# Reading the interface between a minibinder and a glyoxalase-like protein

The starting design is a helical minibinder of 92 residues that lays its first and third helices against the target, a glyoxalase-like domain-containing protein from the Terrabacteria group. Every structure and every effect on binding described here is computed rather than measured.

Target sequence: MCGAVAVSRRVFVSLDCAEGSEGLLARFWAAMLGGEVGFTGSTGAVGVRAEGLWIVAFPVPGYVASTWPHAGVPKQIHLDLAVVDLEAAVAEAVRLGAVAAAVQPDPGRWRVLFDPVGHPFCLTTAAPSE

Starting design: SLKELNILLKIREKRADALEKNLLKETKDPKALKEGKKLIKKVDKKIEKLRKSKAPEDVLLKASTKIAQFDNKVITKVYELIEKAKERAAAQ

Computed backbone of the complex, before any changes:
Amino acid sequence: MCGAVAVSRRVFVSLDCAEGSEGLLARFWAAMLGGEVGFTGSTGAVGVRAEGLWIVAFPVPGYVASTWPHAGVPKQIHLDLAVVDLEAAVAEAVRLGAVAAAVQPDPGRWRVLFDPVGHPFCLTTAAPSE
Amino acid sequence: SLKELNILLKIREKRADALEKNLLKETKDPKALKEGKKLIKKVDKKIEKLRKSKAPEDVLLKASTKIAQFDNKVITKVYELIEKAKERAAAQ
């Protein structure tokens, strides 16, 4: 047994979405992460199993996409995805339904995109290696 | 699917509404309000044009992505207008 005991080693990240968009959002993240749709919850949530975490597309009434990075509607969470080839990864994310942000502060190292329901995320080659 | 496409367009409409509410909250400057509302209305007009289109689904999906790109530019511009209005107020 190691010297520290973790409270948990299982991570589920919930992303709110518009009612009826949970399947679309789940399929997007399954494709992005090389995962698969793994369950449908009692609230209509759709889970995506990927290596190291789950993404849960969680439908909520009254969903409003964030205006991040601008004030107004704040982001919920911001996922950073390590990739090998930044340009190829951006092209594939857009093909899958992401939208590249209009403003890119450091486009050579990071690309800011939005998923189909408007959650921001980044693609980067600058992440720590295994 | 066309059902999921309509949901994506509703997301853009609701974000445009939220952006207008934030504009009204952040400034009382008449120039910023007028220009900001005009930009936001262009997003709604593009959505309505897409809803009336009878193009194939793949064409509609590409058009919805272009609306999302335009919406992102509108958000940036509206917040620039808000910041300029705040600078004008601070200079008085």

On binder helix 1, E4 forms a salt bridge with target R27 and leans on target L24. Three hydrophobic binder residues follow: I7 against target G20 and S21, L8 against target L24 and P116, and I11 against target A18, Y63 and V117. Binder R15 lies along target A65 and T67 and hydrogen-bonds to the backbone of target S66.

On binder helix 3, A68 and Q69 meet target V99, N72 meets target F114, and I75 meets target H70. Binder Y79 rests on target H70 and A71, with a hydrogen bond to the A71 backbone.

All substitutions are in the binder. Each mutant is built from, and compared with, the best design so far, called the incumbent.

## 1. N22->D

Q: What happens to binding in the N22->D mutant?

A: It is predicted to stay put. Binder N22, on helix 1, only grazes target A71 and G72, and the similarly sized aspartate grazes G72 alone. A new negative charge seems to matter little at so loose a contact. The starting design remains the incumbent.

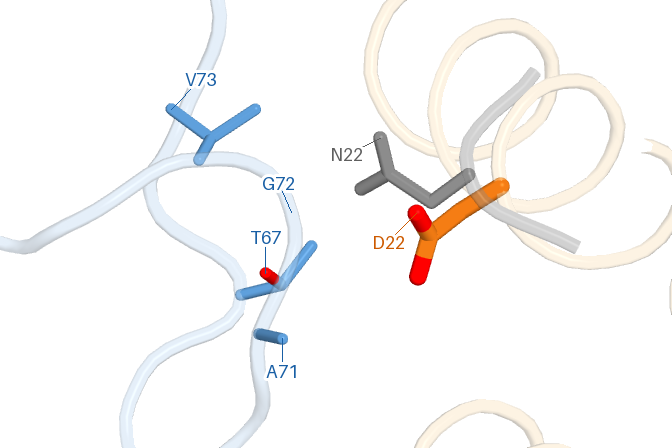
N22->D, with the old side chain in gray, the new one in orange, and target T67, A71, G72 and V73 in blue. The close-ups each come from a single predicted structure, whose polar contacts are dashed; the discussion ignores those that don't recur across predictions.

## 2. I7->F/N22->F

Q: Does I7->F/N22->F improve binding to the target?

A: No, it makes predicted binding far worse. In the incumbent, I7 fits against target G20 and S21, and N22 brushes target A71 and G72. The mutant cannot be placed reliably on the target, so its contacts are unknown. A rigid ring may be too bulky where isoleucine fits, but either substitution could be responsible, and neither is kept.

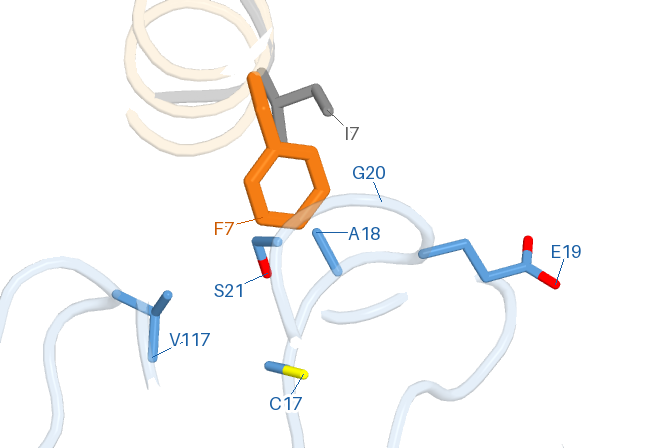
I7->F, laid onto the incumbent's pose, near target A18, G20, S21 and V117.

## 3. K14->Y/R15->Y

Q: Is the K14->Y/R15->Y mutant a weaker or stronger partner for the target?

A: Much weaker, by prediction. Binder K14 skims target G62, Y63 and V64, while binder R15 holds the target's A65 to T67 stretch and bonds to its backbone. With two tyrosines, no trustworthy arrangement of the complex emerges. Losing arginine's reach and hydrogen bond is a plausible cause, though the substitutions are not separated. The incumbent stands.

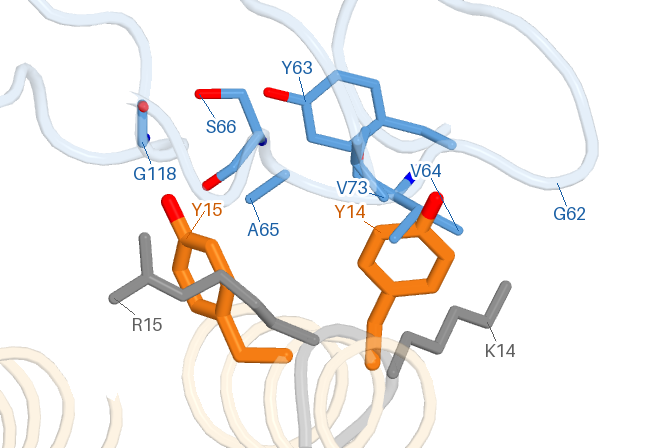
K14->Y/R15->Y, laid onto the incumbent's pose, beside target G62 through S66.

## 4. A18->Y/T65->Y

Q: Gain, loss or no change from A18->Y/T65->Y?

A: A predicted gain, and this mutant becomes the incumbent. Binder A18, on helix 1, hardly reaches target V64 and V73, whereas tyrosine lies against both valines and target G72. On helix 3, binder position 65 trades a faint touch of target V99 for packing against target G97.

Elsewhere, binder K14 settles onto target G62 and V64, binder I75 shifts from target H70 to T67, and binder A68 eases off target V99. Both rings find surface to cover, so this comparison cannot credit either alone.

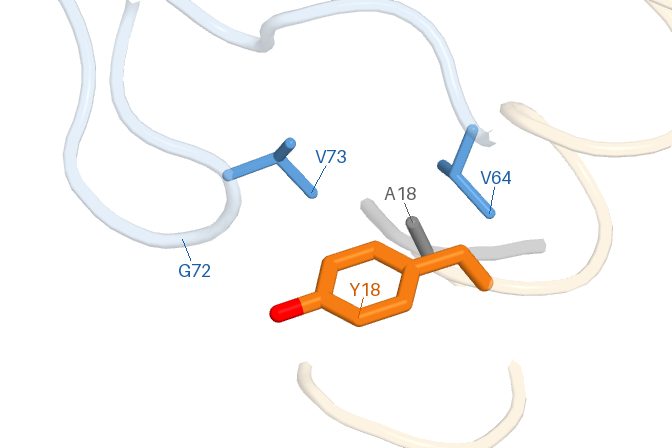
A18->Y with target V64, G72 and V73.

## 5. Y18->A

Q: Does Y18->A weaken the interaction between the binder and the target?

A: Yes, it weakens the modelled interaction. Alanine gives up the ring's packing against target V64, G72 and V73, keeping only glancing contact with the valines. Binder K14 also loosens from target G62 and V64, and binder I75 from target T67. Since binder Y65 is still present, the loss isolates Y18, whose broad ring probably suits these nonpolar loop residues. Y18 stays.

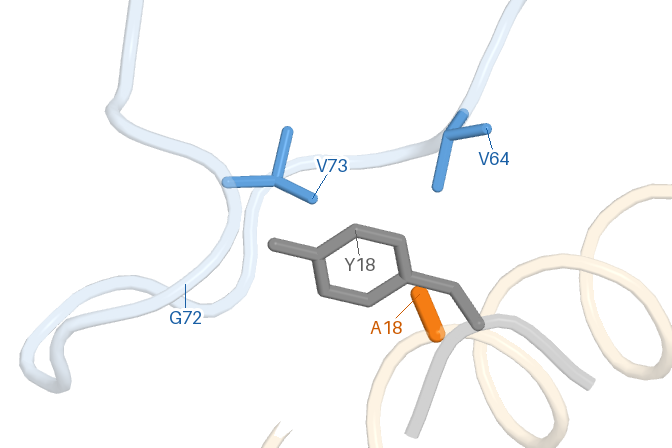
Y18->A with target V64, G72 and V73.

## 6. R12->P

Q: What happens to binding in the R12->P mutant?

A: It is expected to go down. Binder R12 lightly touches target P116 and G118, and proline makes no lasting contact. Binder I75 and T76 gain packing against target H70, but binder I11 loses target A18, and binder K14 loses target G62 and V64. Proline lacks the backbone NH that a helix uses for hydrogen bonding, so it may distort helix 1. R12 is retained.

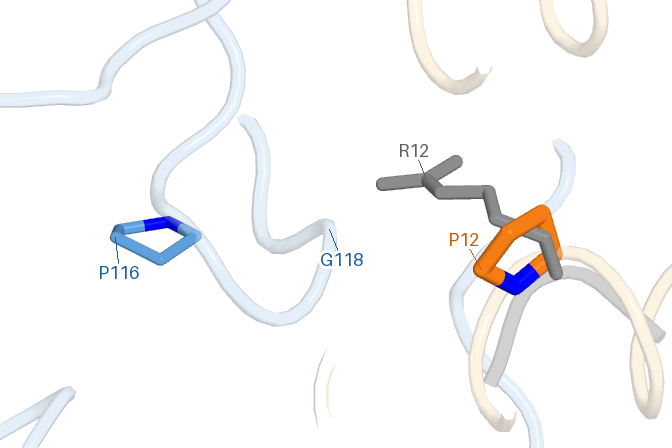
R12->P near target P116 and G118.

## 7. E4->A/R15->E

Q: Does E4->A/R15->E improve binding to the target?

A: No, computed binding is far worse, and the mutant has no dependable bound position. Alanine cannot form binder E4's salt bridge to target R27. Glutamate reverses binder R15's charge and cannot donate its hydrogen bond to the backbone of target S66. Removing two polar anchors probably explains the loss, although their shares are unknown. The incumbent keeps both.

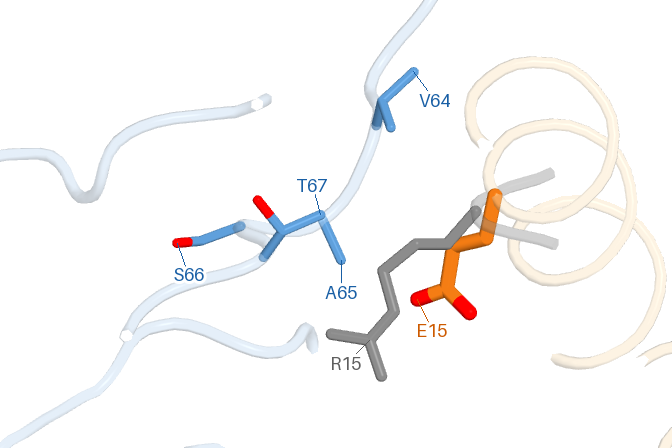
R15->E, laid onto the incumbent's pose, beside target V64, A65, S66 and T67.

## 8. L8->F/Y79->E

Q: Is the L8->F/Y79->E mutant a weaker or stronger partner?

A: Much weaker, the prediction suggests, so it is set aside. Binder L8 nestles against target L24 and P116, whereas phenylalanine only brushes target V99 and P116. In the incumbent, Y79 covers target T67, H70 and A71 and hydrogen-bonds to T67 and the A71 backbone; glutamate keeps just the H70 contact.

Binder Y65 gains target V94 and V99, and binder A68 regains V99, while binder I11, K14 and R15 lose target Y63, V64 and T67, respectively. The binder may be tipping toward helix 3, and either substitution could cause that.

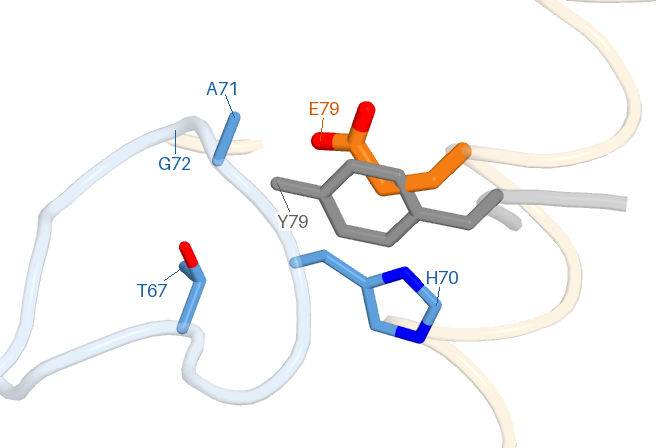
Y79->E with target T67, H70, A71 and G72.

## 9. Y79->S

Q: Gain, loss or no change from Y79->S?

A: A computed gain, and S79 joins Y18 and Y65 in the new incumbent. Serine keeps contact with target H70 but surrenders tyrosine's packing and hydrogen bonds at target T67 and A71. Binder I75 also leaves target T67. In return, binder L23 meets target A71 and G72, and binder T76 meets target H70.

The smaller side chain probably lets this target loop settle against other parts of the binder. A residue with many contacts can still be worth replacing.

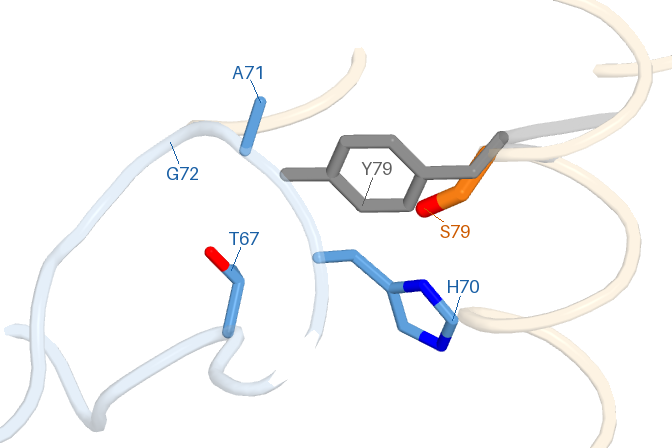
Y79->S with target T67, H70, A71 and G72.

## 10. Y18->A in the S79 background

Q: With binder S79 in place, does Y18->A weaken the interaction?

A: Yes, the predicted interaction weakens greatly. Packing against target V64, G72 and V73 again dwindles to a light touch of the valines. Binder K14 loses target G62 and V64, and binder L23 loses target A71. New contacts from binder N22 to target G72, and a hydrogen bond from binder S79 to target H70, do not compensate. Y18 appears to support its neighbours' contacts too, and it stays.

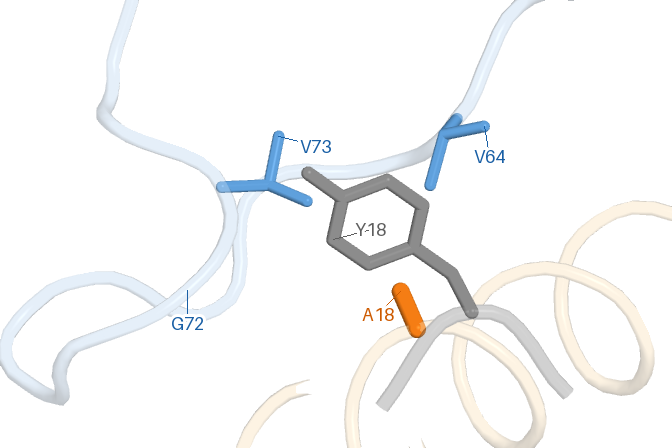
Y18->A beside target V64, G72 and V73.

## 11. D44->R

Q: What happens to binding in the D44->R mutant?

A: It is predicted to fall sharply. Binder position 44 lies on helix 2, and neither side chain has a steady contact with the target. Even so, binder K14 loses target G62 and V64, and binder R15 loses target T67, while binder Y18 gains target T67 and binder I75 gains target H70. Direct contacts do not explain the result; the charge reversal might disturb the binder's own fold or electrostatics. D44 is kept.

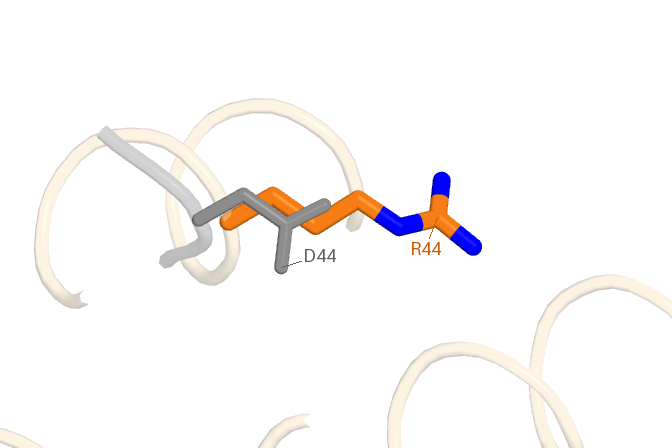
D44->R, with no target residue close enough to be drawn.

## 12. L8->F

Q: Does L8->F alone improve binding to the target?

A: No, it is modelled as roughly neutral, and the incumbent keeps L8. Phenylalanine retains leucine's contact with target P116 but not target L24. Binder R12 gains a hydrogen bond to the P116 backbone, while binder Y18 loses target G72. This tolerance points to Y79->E as the likelier problem in mutant 8, although the two substitutions may have interacted there.

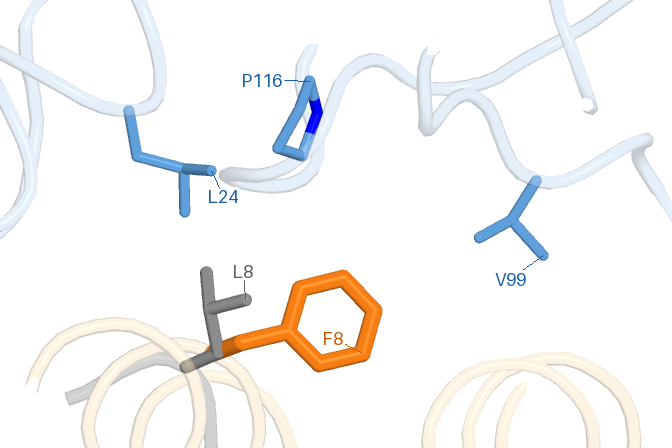
L8->F with target L24, V99 and P116.

## 13. K14->Y/L23->I

Q: Is the K14->Y/L23->I mutant a weaker or stronger partner?

A: Weaker, according to the prediction. Tyrosine keeps binder K14's contacts with target G62 and V64 and adds target Y63, and binder I75 regains target T67. Isoleucine, however, holds only target G72, where binder L23 also holds target A71. The lost positive charge or isoleucine's different branching could outweigh the additions. Neither substitution is carried forward.

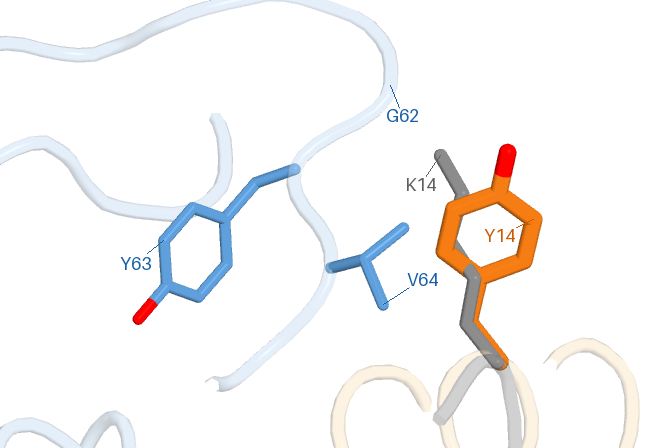
K14->Y with target G62, Y63 and V64.

## 14. Q69->W

Q: Gain, loss or no change from Q69->W?

A: No appreciable change is predicted. At this helix 3 position, glutamine and tryptophan both rest on target V99. The large ring finds no additional partner, so its extra surface apparently goes unused. The incumbent keeps Q69.

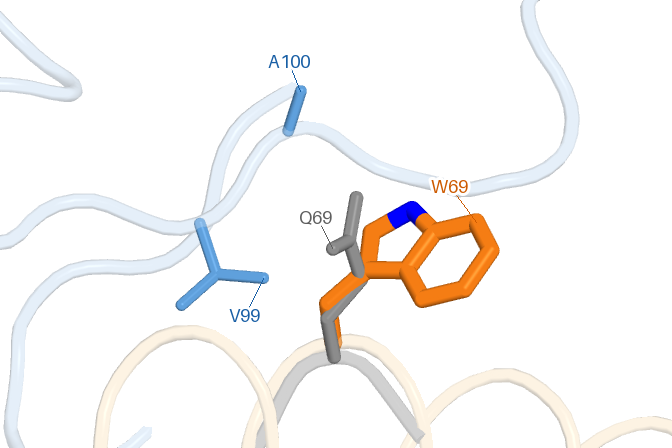
Q69->W with target V99 and A100.

## 15. K14->D/S79->L

Q: Does K14->D/S79->L weaken the interaction?

A: Yes, the computed interaction weakens, and the incumbent stands. The short aspartate merely grazes target Y63, where binder K14 reaches target G62 and V64. Leucine adds target T67 to binder S79's contact with target H70, and binder R15 gains target V64. Yet binder Y18 loses target G72, binder L23 loses target A71, and binder T76 loses its hydrogen bond to target H70. Renewed bulk at 79 may displace the loop, but the aspartate could equally be responsible.

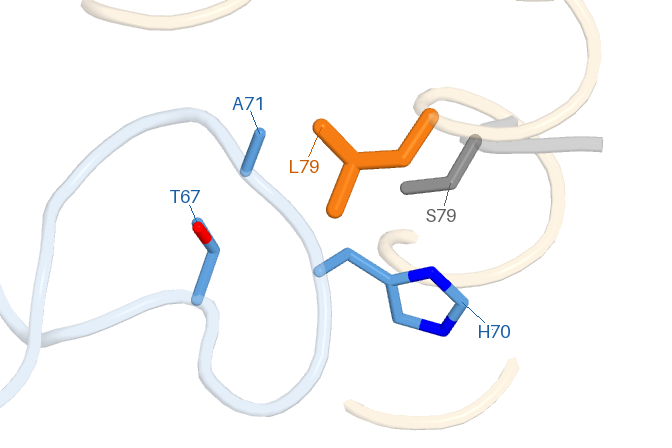
S79->L with target T67, H70 and A71.

## 16. A68->V

Q: What happens to binding in the A68->V mutant?

A: It is predicted to go down. Binder A68, on helix 3, scarcely reaches target V99, while valine packs against it, with no contacts changing elsewhere. That looks like a good hydrophobic match, so the contacts do not explain the loss. Crowding, or valine's poorer fit in a helix, may contribute. A68 stays.

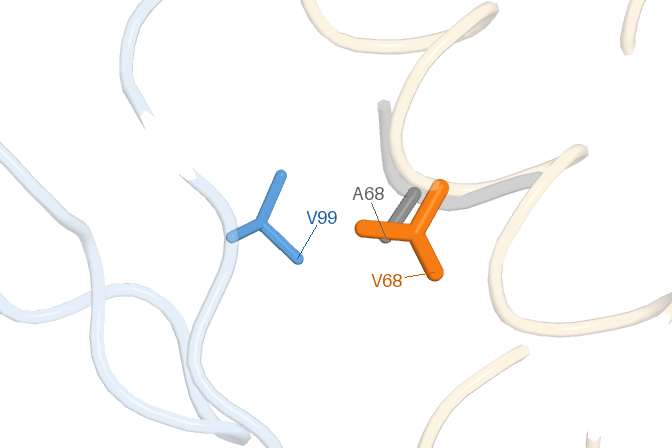
A68->V beside target V99.

## 17. A68->E

Q: Does A68->E improve binding to the target?

A: No, it makes predicted binding worse. Glutamate also turns alanine's faint touch of target V99 into full contact, this time bringing a charge to a nonpolar side chain. Since both a hydrophobic and a charged replacement lose, the simplest inference is that binder position 68 needs to stay small. The incumbent is unchanged.

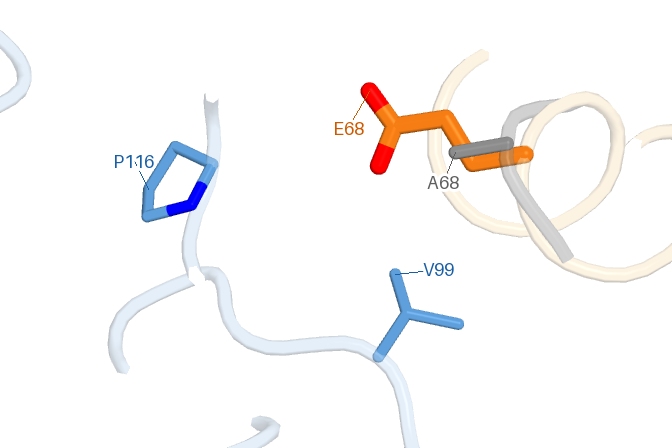
A68->E beside target V99 and P116.

## What this target wants from a binder

The best design overall is mutant 9, which carries A18->Y/T65->Y/Y79->S. Its interface is confidently modelled, and its predicted binding is far better than the starting design's.

Final design: SLKELNILLKIREKRADYLEKNLLKETKDPKALKEGKKLIKKVDKKIEKLRKSKAPEDVLLKASYKIAQFDNKVITKVSELIEKAKERAAAQ

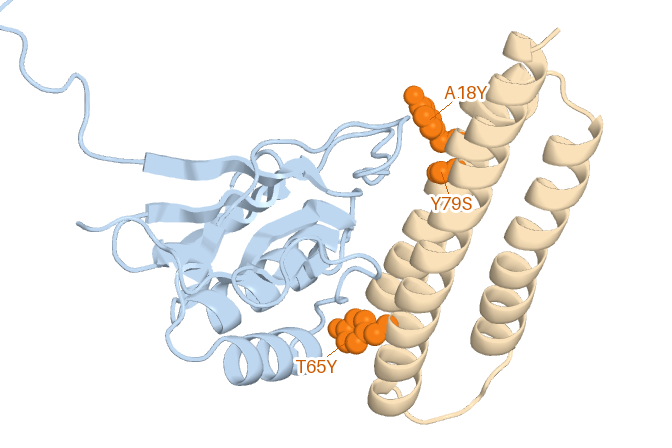
The whole final complex, with the target in pale blue, the binder in pale orange, and the side chains that differ from the start as orange spheres.

The predictions favor a binder whose first helix carries most of the interface. The clearest preference is for a large ring at position 18, where tyrosine covers target V64, G72 and V73. The favored design also keeps aliphatic side chains at 7, 11 and 23, leucine at 8 (phenylalanine is tolerated), and a long lysine at 14. Its polar anchors are E4, facing target R27, and R15, on the backbone of target S66. Support for binder E4, I7, K14, R15 and L23 comes from contacts and paired substitutions, and for I11 from contacts alone.

On helix 3, the predictions favor small side chains at two positions: alanine at 68, beside target V99, and serine at 79, which shares target H70 with binder T76. Binder Y65 rests on target G97, though its own benefit is unproven, and binder position 69 accepts glutamine or tryptophan.

The predictions argue against trimming Y18 to alanine, adding bulk at 68 or 79, placing proline within helix 1, removing both polar anchors, and reversing the charge of D44, even though it lies away from the target.